A flavin reductase like domain-containing protein from Actinomycetes sets a binder a mixed chemical problem. The site consists of strands bearing nonpolar side chains, bordered by loops with many acidic and polar groups. A partner has to cover the greasy surface while compensating those groups for any water it displaces.

Target sequence: MDEMPNLGDLELISDPADALRNVFRRHASGVAVITLLTEAGDPAGFTATSVTSLGTNPPLVSFNVARGASSFSSLEKCGYVAIHTLGEDDLALAQQMAGAAENRFKADNWVRAIHDLAVFPQASSILIGRIRQVISVEANAVVIVDVEQALLGEEKAGLLYLQRSYRSTGEVLAQNS

Starting binder, a 69-residue minibinder: MRRSSGITFDLEDLRRLARLYRRVKNISAKRRILRFLEAIYALGGLSPEVRREAQEAIEAMRADLARSR

This is the structural model for those sequences.
């Protein structure tokens, strides 16, 4: 039992929570802003790095949310969401929607367009969907969304989150054929 | 009309969008705002009054952006 494989430069991290934190600090994520309505009909929203496609037939997306987040009760009421994928020049919007909840909609940079949702017209793209399911898992939840439609702006470099900082995409390394 | 399409964009929203368009300096941002309004217009469901005003705003933004080239 006595000989370990040579891992070279690899470091073993045995604690599961530390393993997750360390690996995901190095995992680049696209930055999005998600908006919805409260039960009272007021705008709510937040910055997210967990938006993922779940297929196109049917067209589904998902994102994660903490159950303690200020927007969680609004998500549980089932409704519509707008998912804004951000480009590199949308950093201020990402920071606005990651800030204190009471300040997120004070700026005059949003309109109500579809399903009375607050949307940010400057965003790179806006995906409109209906919440299909909210799946609670411990202190968090996975939200499943049926895609209805999207508004696309001009293509631009995406906004990424990596190493606890915001970044733009780099140069193209390979083109998918 | 076409309210069943989910469109809730009204004159107040159009006025907010127009203010936003004038405030941003980046040509790319202005172009994205124009495309957003064009997409809303194309979806249908705007009231006749909002449709007329949106069309006028679209024409004005197009003309403004053409001069900025």
């Amino acid at each position: 039992m006595d000989e370990m494989p040579n891992l070279g430069d690899l470091e073993l991290i045995s604690d599961p929570a530390d393993a997750l934190r360390n690996v995901f600090r190095r995992h680049a994520s696209g930055v999005a802003v998600i908006t919805l309505l409260t039960e009272a009909g007021d705008p709510a929203g937040f910055t997210a790095t967990s938006v993922t496609s779940l297929g196109t037939n049917p067209p589904l997306v998902s994102f994660n949310v903490a159950r303690g987040a200020s927007s969680f009760s609004s998500l549980e009421k089932c409704g519509y969401v707008a998912i804004h994928t951000l480009g590199e020049d949308d950093l201020a919007l990402a920071q606005q929607m990651a800030g204190a909840a009471e300040n997120r909609f004070k700026a005059d940079n949003w309109v109500r367009a579809i399903h009375d949702l607050a949307v940010f017209p400057q965003a790179s793209s806006i995906l409109i969907g209906r919440i299909r399911q909210v799946i609670s898992v411990e202190a968090n939840a996975v939200v499943i969304v049926d895609v209805e439609q999207a508004l696309l702006g001009e293509e631009k470099a995406g906004l990424l989150y990596l190493q606890r900082s915001y970044r733009s995409t780099g140069e193209v390394l390979a083109q998918n054929s | 009309m076409r309210r069943s399409s989910g469109i809730t964009f009204d004159l107040e929203d159009l006025r907010r969008l127009a203010r936003l368009y004038r405030r941003v300096k980046n040509i790319s941002a202005k172009r994205r705002i124009l495309r957003f309004l064009e997409a809303i217009y194309a979806l249908g469901g705007l009231s006749p009054e909002v449709r007329r005003e949106a069309q006028e705003a679209i024409e004005a933004m197009r003309a403004d952006l053409a001069r900025s080239r």

All structures and effects here are computed, not measured, and real binding may differ. Each step makes one or more swaps in the baseline, the best binder so far.

Step 1. Binder A29, in the second helix, only grazes target Q122. How is A29I expected to bind relative to the baseline?

Prediction: Likely better, so A29I is carried forward. Isoleucine packs against target D89 and Q122, while binder I33 loses its contact with Q122. The larger side chain probably fills space that alanine cannot reach.

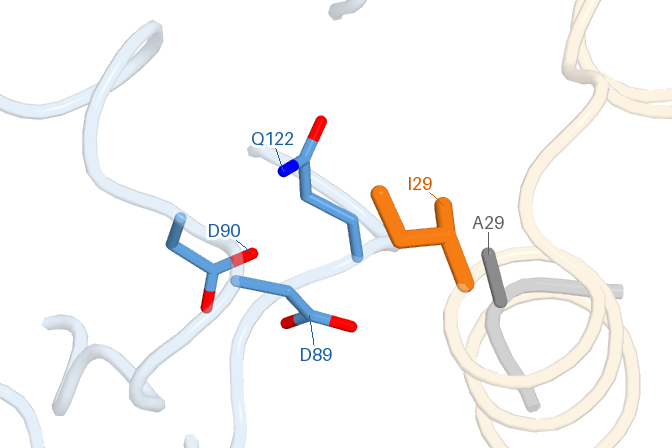
Close-up of A29I with target D89, D90 and Q122, showing the old side chain in gray, the new one in orange and target residues in blue. Only one of the repeated predictions is pictured each time, with dashes for its possible hydrogen bonds; the text goes by what most predictions agree on, which may be fewer bonds.

Step 2. In the binder's first helix, L17 rests on target P121 and R19 brushes target D108. If L17N and R19G go in together, is the complex more or less stable?

Prediction: Much less stable, and the baseline stays. No reliable pose emerges. Asparagine brings a polar amide to a nonpolar contact and glycine tends to weaken helices, so either could be responsible.

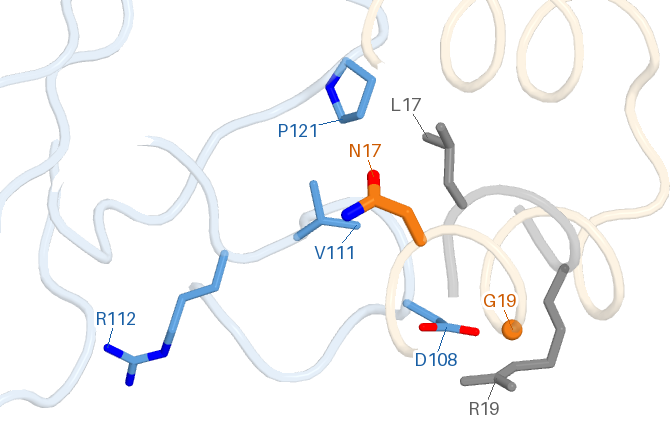
L17N and R19G with target D108, V111, R112 and P121.

Step 3. Binder A54, in the third helix, has no lasting contact with the target. Is A54S predicted to be the better binder?

Prediction: No, it is comparable and is not kept. Serine makes no lasting contact either, which probably explains why this small change matters so little.

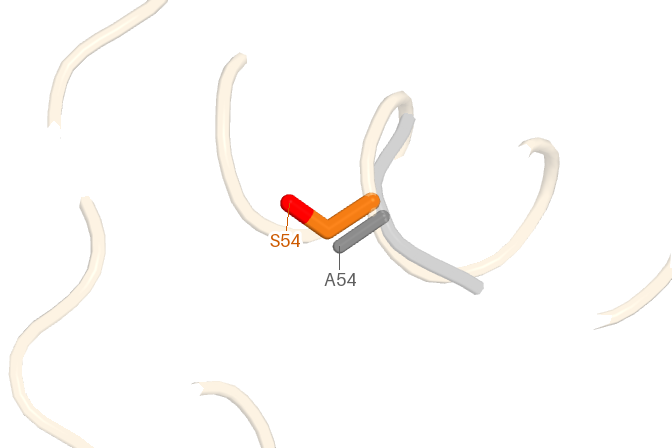
A54S, with no target residue near enough to draw.

Step 4. G6, in the binder's N-terminal loop, forms a backbone-to-backbone hydrogen bond with target H115. What is the expected effect of G6T on binding?

Prediction: Likely an improvement, and G6T joins A29I in the baseline. The backbone bond remains, and neighboring binder S5 gains a hydrogen bond to target Q149. Threonine is less flexible than glycine and favors an extended chain, so it may hold the loop in position.

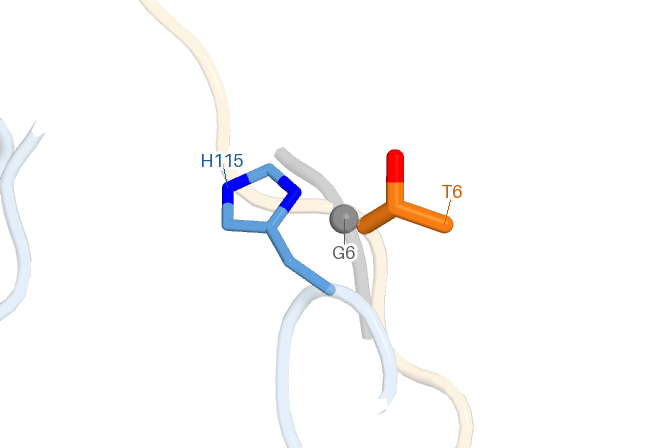
G6T with target H115.

Step 5. Binder S4, in the same loop, lightly touches target H115 and E148, while R31, in the second helix, packs against target E154. Would S4D with R31M make the complex more or less stable?

Prediction: Less stable, so neither swap is kept. D4 has no steady partner and M31 hardly reaches E154. Binder S5 loses its hydrogen bonds to target E148 and Q149, and binder R35 leaves target G153. Adding negative charge and removing positive charge near glutamates may both be costly, but this step cannot separate them.

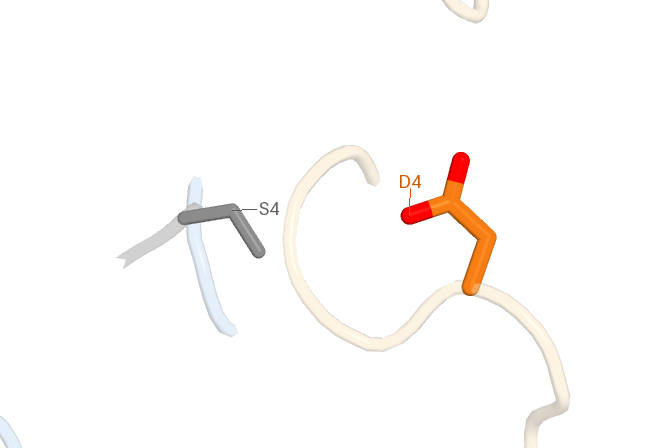
S4D with the old binder laid onto the new pose and no target residue near enough to draw.

Step 6. Binder D13, in the first helix, lies against target V111 and R112 and hydrogen-bonds to the R112 backbone. R31 again starts out against target E154. Is the D13S, R31M variant predicted to bind better?

Prediction: No, about the same, and the baseline is unchanged. S13 keeps the hydrogen bond without the packing, and M31 only skims E154. Binder R16 gains contact with target W110, but binder F9 leaves target V111 and binder S5 again loses its bonds to target E148 and Q149. The swaps may each be neutral, or they may cancel.

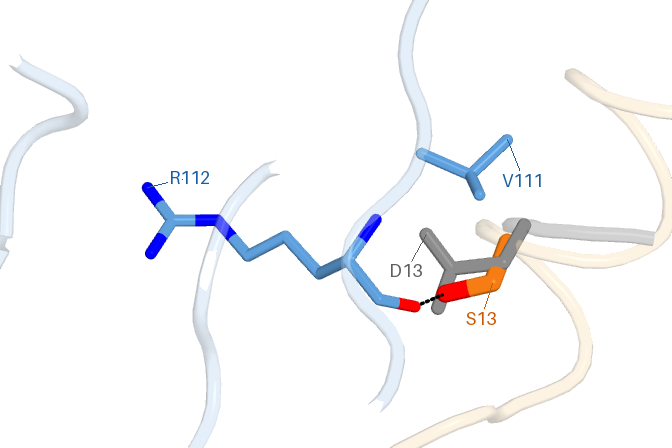
D13S with target V111 and R112.

Step 7. R3, near the binder's N-terminus, hydrogen-bonds to the backbone of target V147 and packs against target E148. How should R3S compare with the baseline in binding?

Prediction: Likely comparable, and it is not adopted. Serine gives up the hydrogen bond and scarcely touches E148, suggesting that these peripheral contacts contribute little.

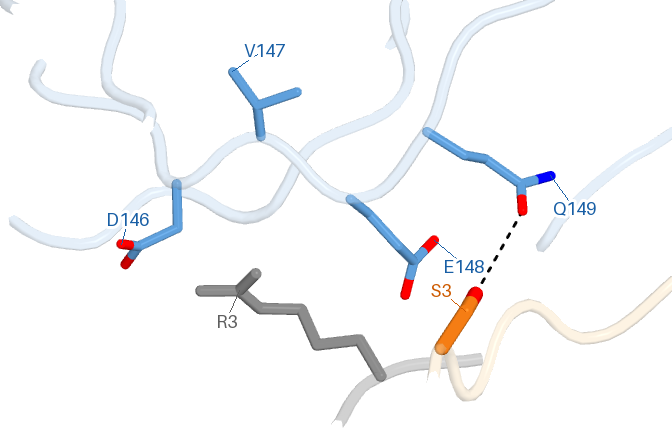
R3S with target D146, V147, E148 and Q149.

Step 8. Binder L17 sits against target P121. If L17F goes in alone, does the complex gain or lose stability?

Prediction: It loses a great deal, and leucine stays. The variant has no dependable pose. Phenylalanine is nonpolar too, so its bulk or shape is the probable obstacle. Together with step 2, this suggests a snug nonpolar site suited to leucine.

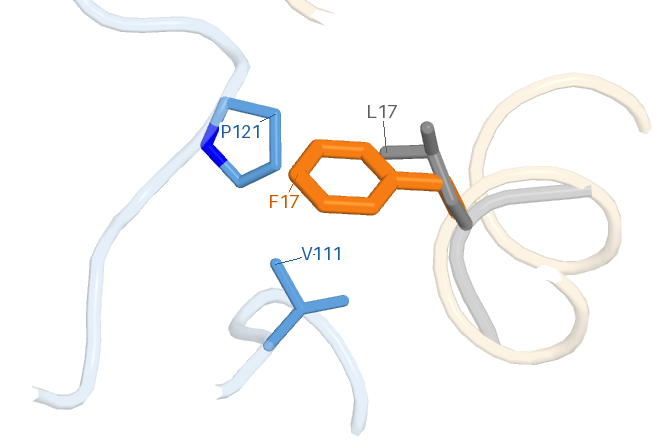
L17F laid onto the earlier design's pose, with target V111 and P121.

Step 9. Binder R32, in the second helix, forms salt bridges with target D89 and D90, hydrogen-bonds to the backbone of target Q122, and packs against Q122 and E154. Is R32L predicted to be the better binder?

Prediction: No, it is far worse and is dropped. Leucine packs against target Q122, G153 and K156, but the salt bridges and hydrogen bond vanish. Binder R31 also leaves target E154, while binder R16 gains contact with target W110. Nonpolar packing apparently cannot replace a positive charge beside these aspartates.

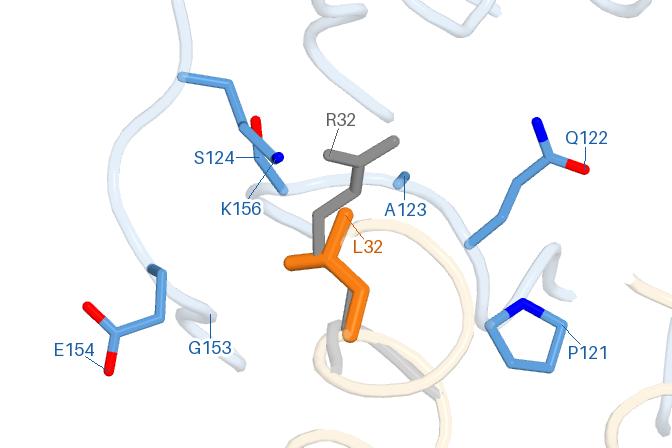
R32L with target P121, Q122, A123, S124, G153, E154 and K156.

Step 10. Binder R3 still contacts target E148 and the V147 backbone. What binding outcome is expected for R3Q?

Prediction: Likely similar to the baseline, which stands. Glutamine holds no steady contact, and binder R35 picks up packing against target E154. As with serine, losing the arginine seems to cost little.

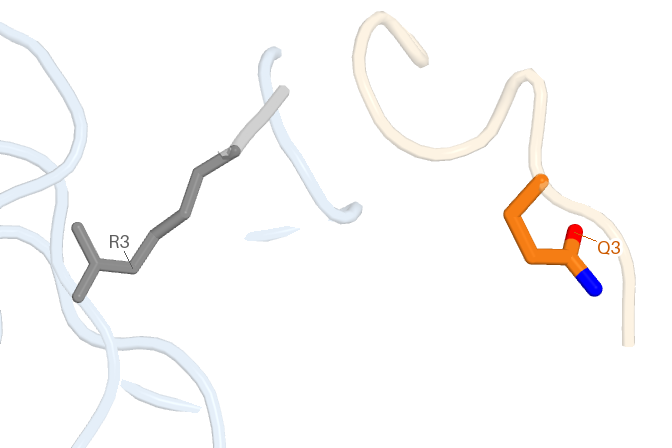
R3Q with the old binder laid onto the new pose and no target residue near enough to draw.

Step 11. If R3Y replaces that same arginine, with its contacts to target V147 and E148, is the complex more or less stable?

Prediction: About equally stable, so R3 remains. Tyrosine packs against E148 but lacks the hydrogen bond to V147. Small, polar and aromatic replacements all fare alike, so this position probably bears little of the interface.

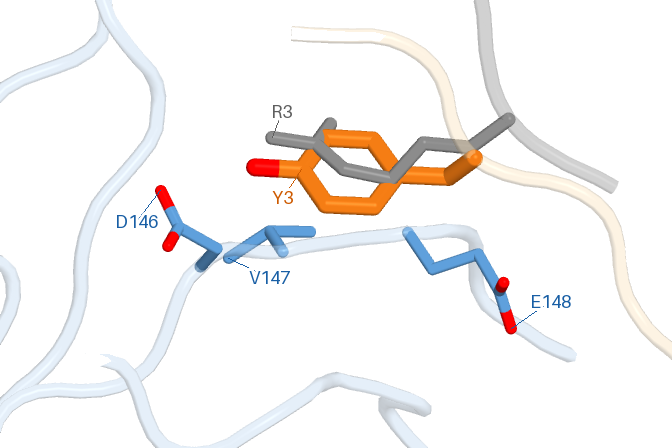
R3Y with target D146, V147 and E148.

Step 12. Binder F36, in the second helix, nestles among target V111, V119, P121, I126 and L151. Is F36Y predicted to bind better?

Prediction: No, much worse, and phenylalanine is retained. No trustworthy pose is found. Tyrosine adds only a hydroxyl, but in this nonpolar pocket that group probably lacks room or a hydrogen-bonding partner.

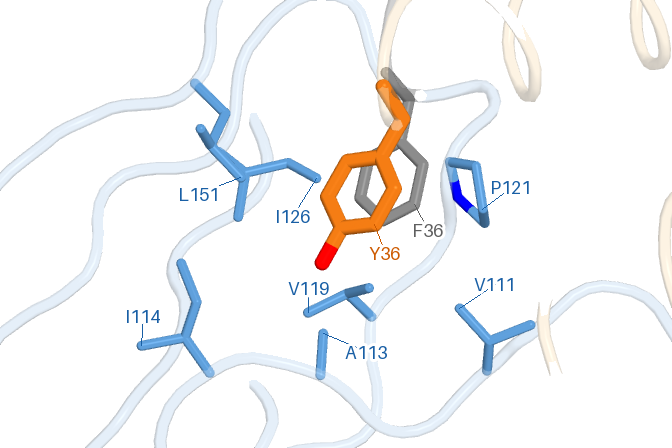
F36Y with target V111, A113, I114, V119, P121, I126 and L151.

Step 13. Binder R16, in the first helix, makes a salt bridge with target D108 and a hydrogen bond to the target W110 backbone. Binder S28, in the second helix, hydrogen-bonds to target D89. How are R16L and S28E together expected to affect binding?

Prediction: Likely a severe impairment, and both are discarded. L16 only brushes target W110 and V111, and E28 lies near the like charge of target E154. Binder L20, R31 and R35 lose packing against target P121, E154 and G153, respectively. Binder T8 gains a hydrogen bond to the target I114 backbone, and binder L43 reaches target L151. Lost polar bonds and new repulsion are both plausible causes.

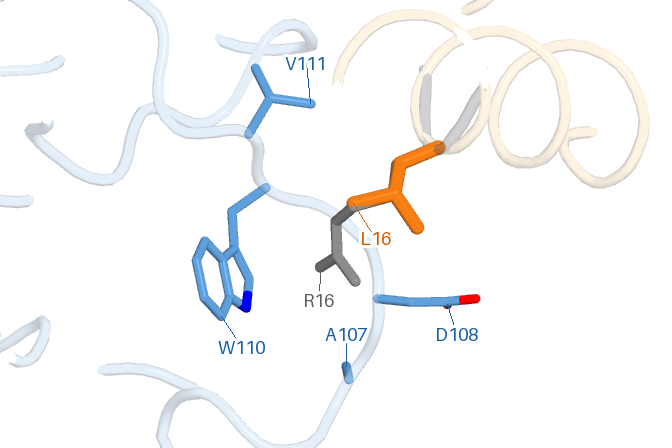
R16L with target A107, D108, W110 and V111.

Step 14. I7, in the binder's N-terminal loop, makes only glancing contact with target A113 and I114. Would I7R leave the complex more or less stable?

Prediction: Far less stable, and I7 stays. The variant cannot be placed with confidence. Such light contacts do not explain so large an effect, though a long, charged side chain may disturb the loop or the binder's own packing.

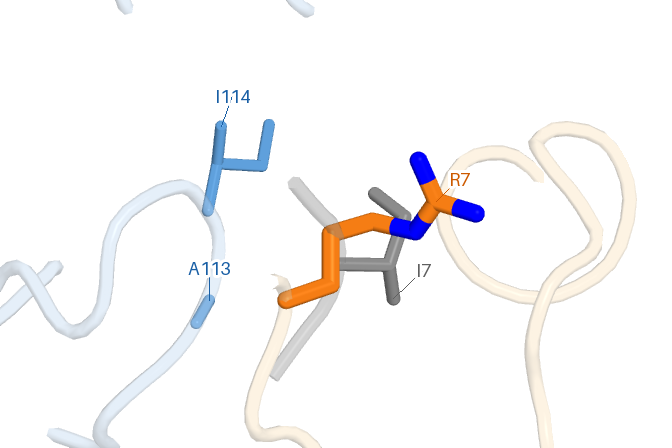
I7R with target A113 and I114.

Step 15. In the binder's first helix, L11 has no steady target contact, while D13 packs against target V111 and R112 and hydrogen-bonds to the R112 backbone. Is the L11M, D13S variant predicted to be the better binder?

Prediction: Yes, and both swaps enter the baseline. M11 also lacks a steady contact, S13 keeps only the hydrogen bond, and binder R16 gains packing against target W110. These contacts do not clearly explain the improvement. Neither swap is tried alone, so the credit belongs to the pair.

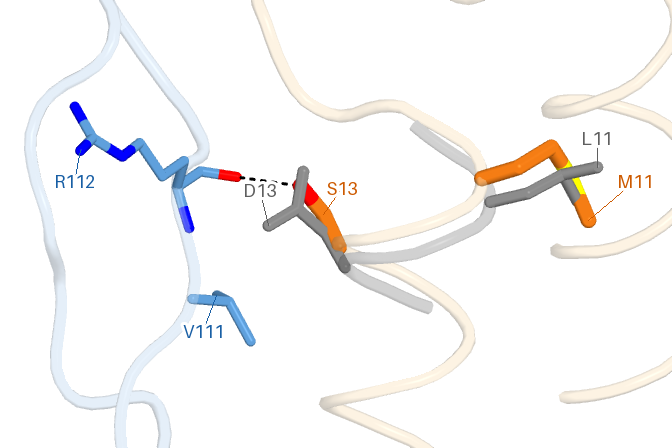
D13S and L11M with target V111 and R112.

Step 16. Binder I7 grazes target A113 and I114. Binder R16 forms a salt bridge with target D108, packs against target W110 and hydrogen-bonds to its backbone. What is the expected binding outcome of I7T with R16K?

Prediction: Likely worse, so the baseline holds. T7 touches the same residues just as lightly, and K16 keeps arginine's interactions while adding packing against target D108 and V111. Binder I29 and L43 gain contact with target Q122 and I114, respectively. However, binder F9 loses its backbone bond with target A113, and binder S5 and I40 lose packing against target H115 and I114. The loop may have shifted, but either swap could be the cause.

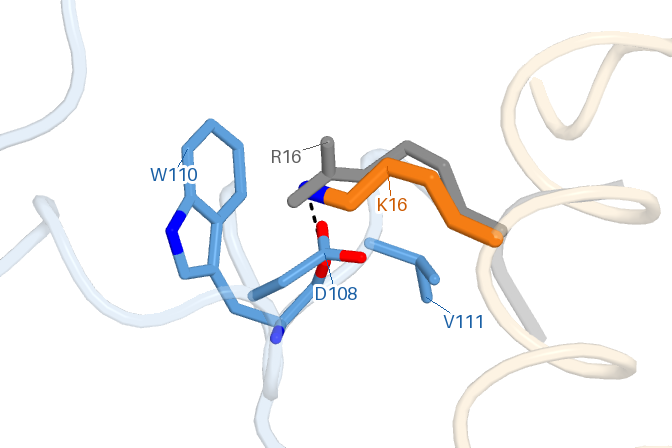
R16K with target D108, W110 and V111.

The best design overall comes from step 15 and carries G6T, L11M, D13S and A29I. It is predicted to bind far better than the starting binder, with a confidently modelled interface, although I29 is not among its steady contacts.

Final sequence: MRRSSTITFDMESLRRLARLYRRVKNISIKRRILRFLEAIYALGGLSPEVRREAQEAIEAMRADLARSR

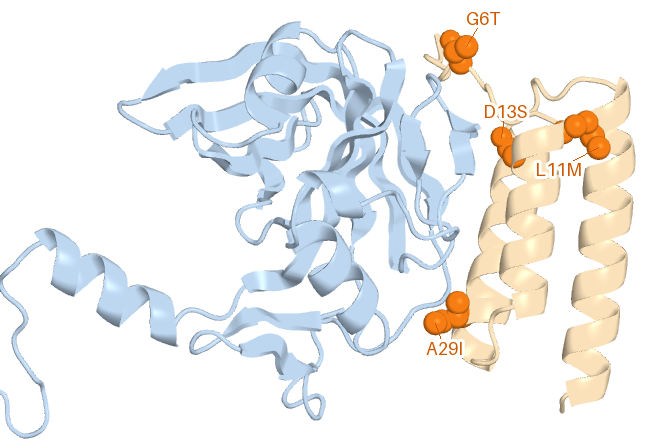
The whole final complex, with the target in pale blue, the binder in pale orange and the side chains that differ from the start as orange spheres.

For this target, the predictions favor a closely fitted nonpolar center. Binder F36 occupies the pocket of target V111, V119, P121, I126 and L151, with L17 against target V111 and P121. Binder L20, A39, I40 and L43 extend that packing. Avoid a hydroxyl on the ring at position 36, and an aromatic or, probably, polar residue at 17.

Around this center, the predictions favor positive charge facing the target's aspartates: binder R32 at D89 and D90, and binder R16, R19 and R23 at D108. The evidence is clearest for R32, since R16 and R19 change only in paired swaps and R23 is untested. Adding acidic residues near target E148 or E154 looks risky, again on paired evidence.

The predictions also favor a binder loop whose T6, T8 and F9 pair backbone to backbone with target H115 and A113. Threonine is preferred to glycine at binder position 6, isoleucine to arginine at 7, and isoleucine to alanine at 29, while M11 and S13 are favored together. Binder positions 3 and 54 tolerate the swaps tried, with no predicted gain.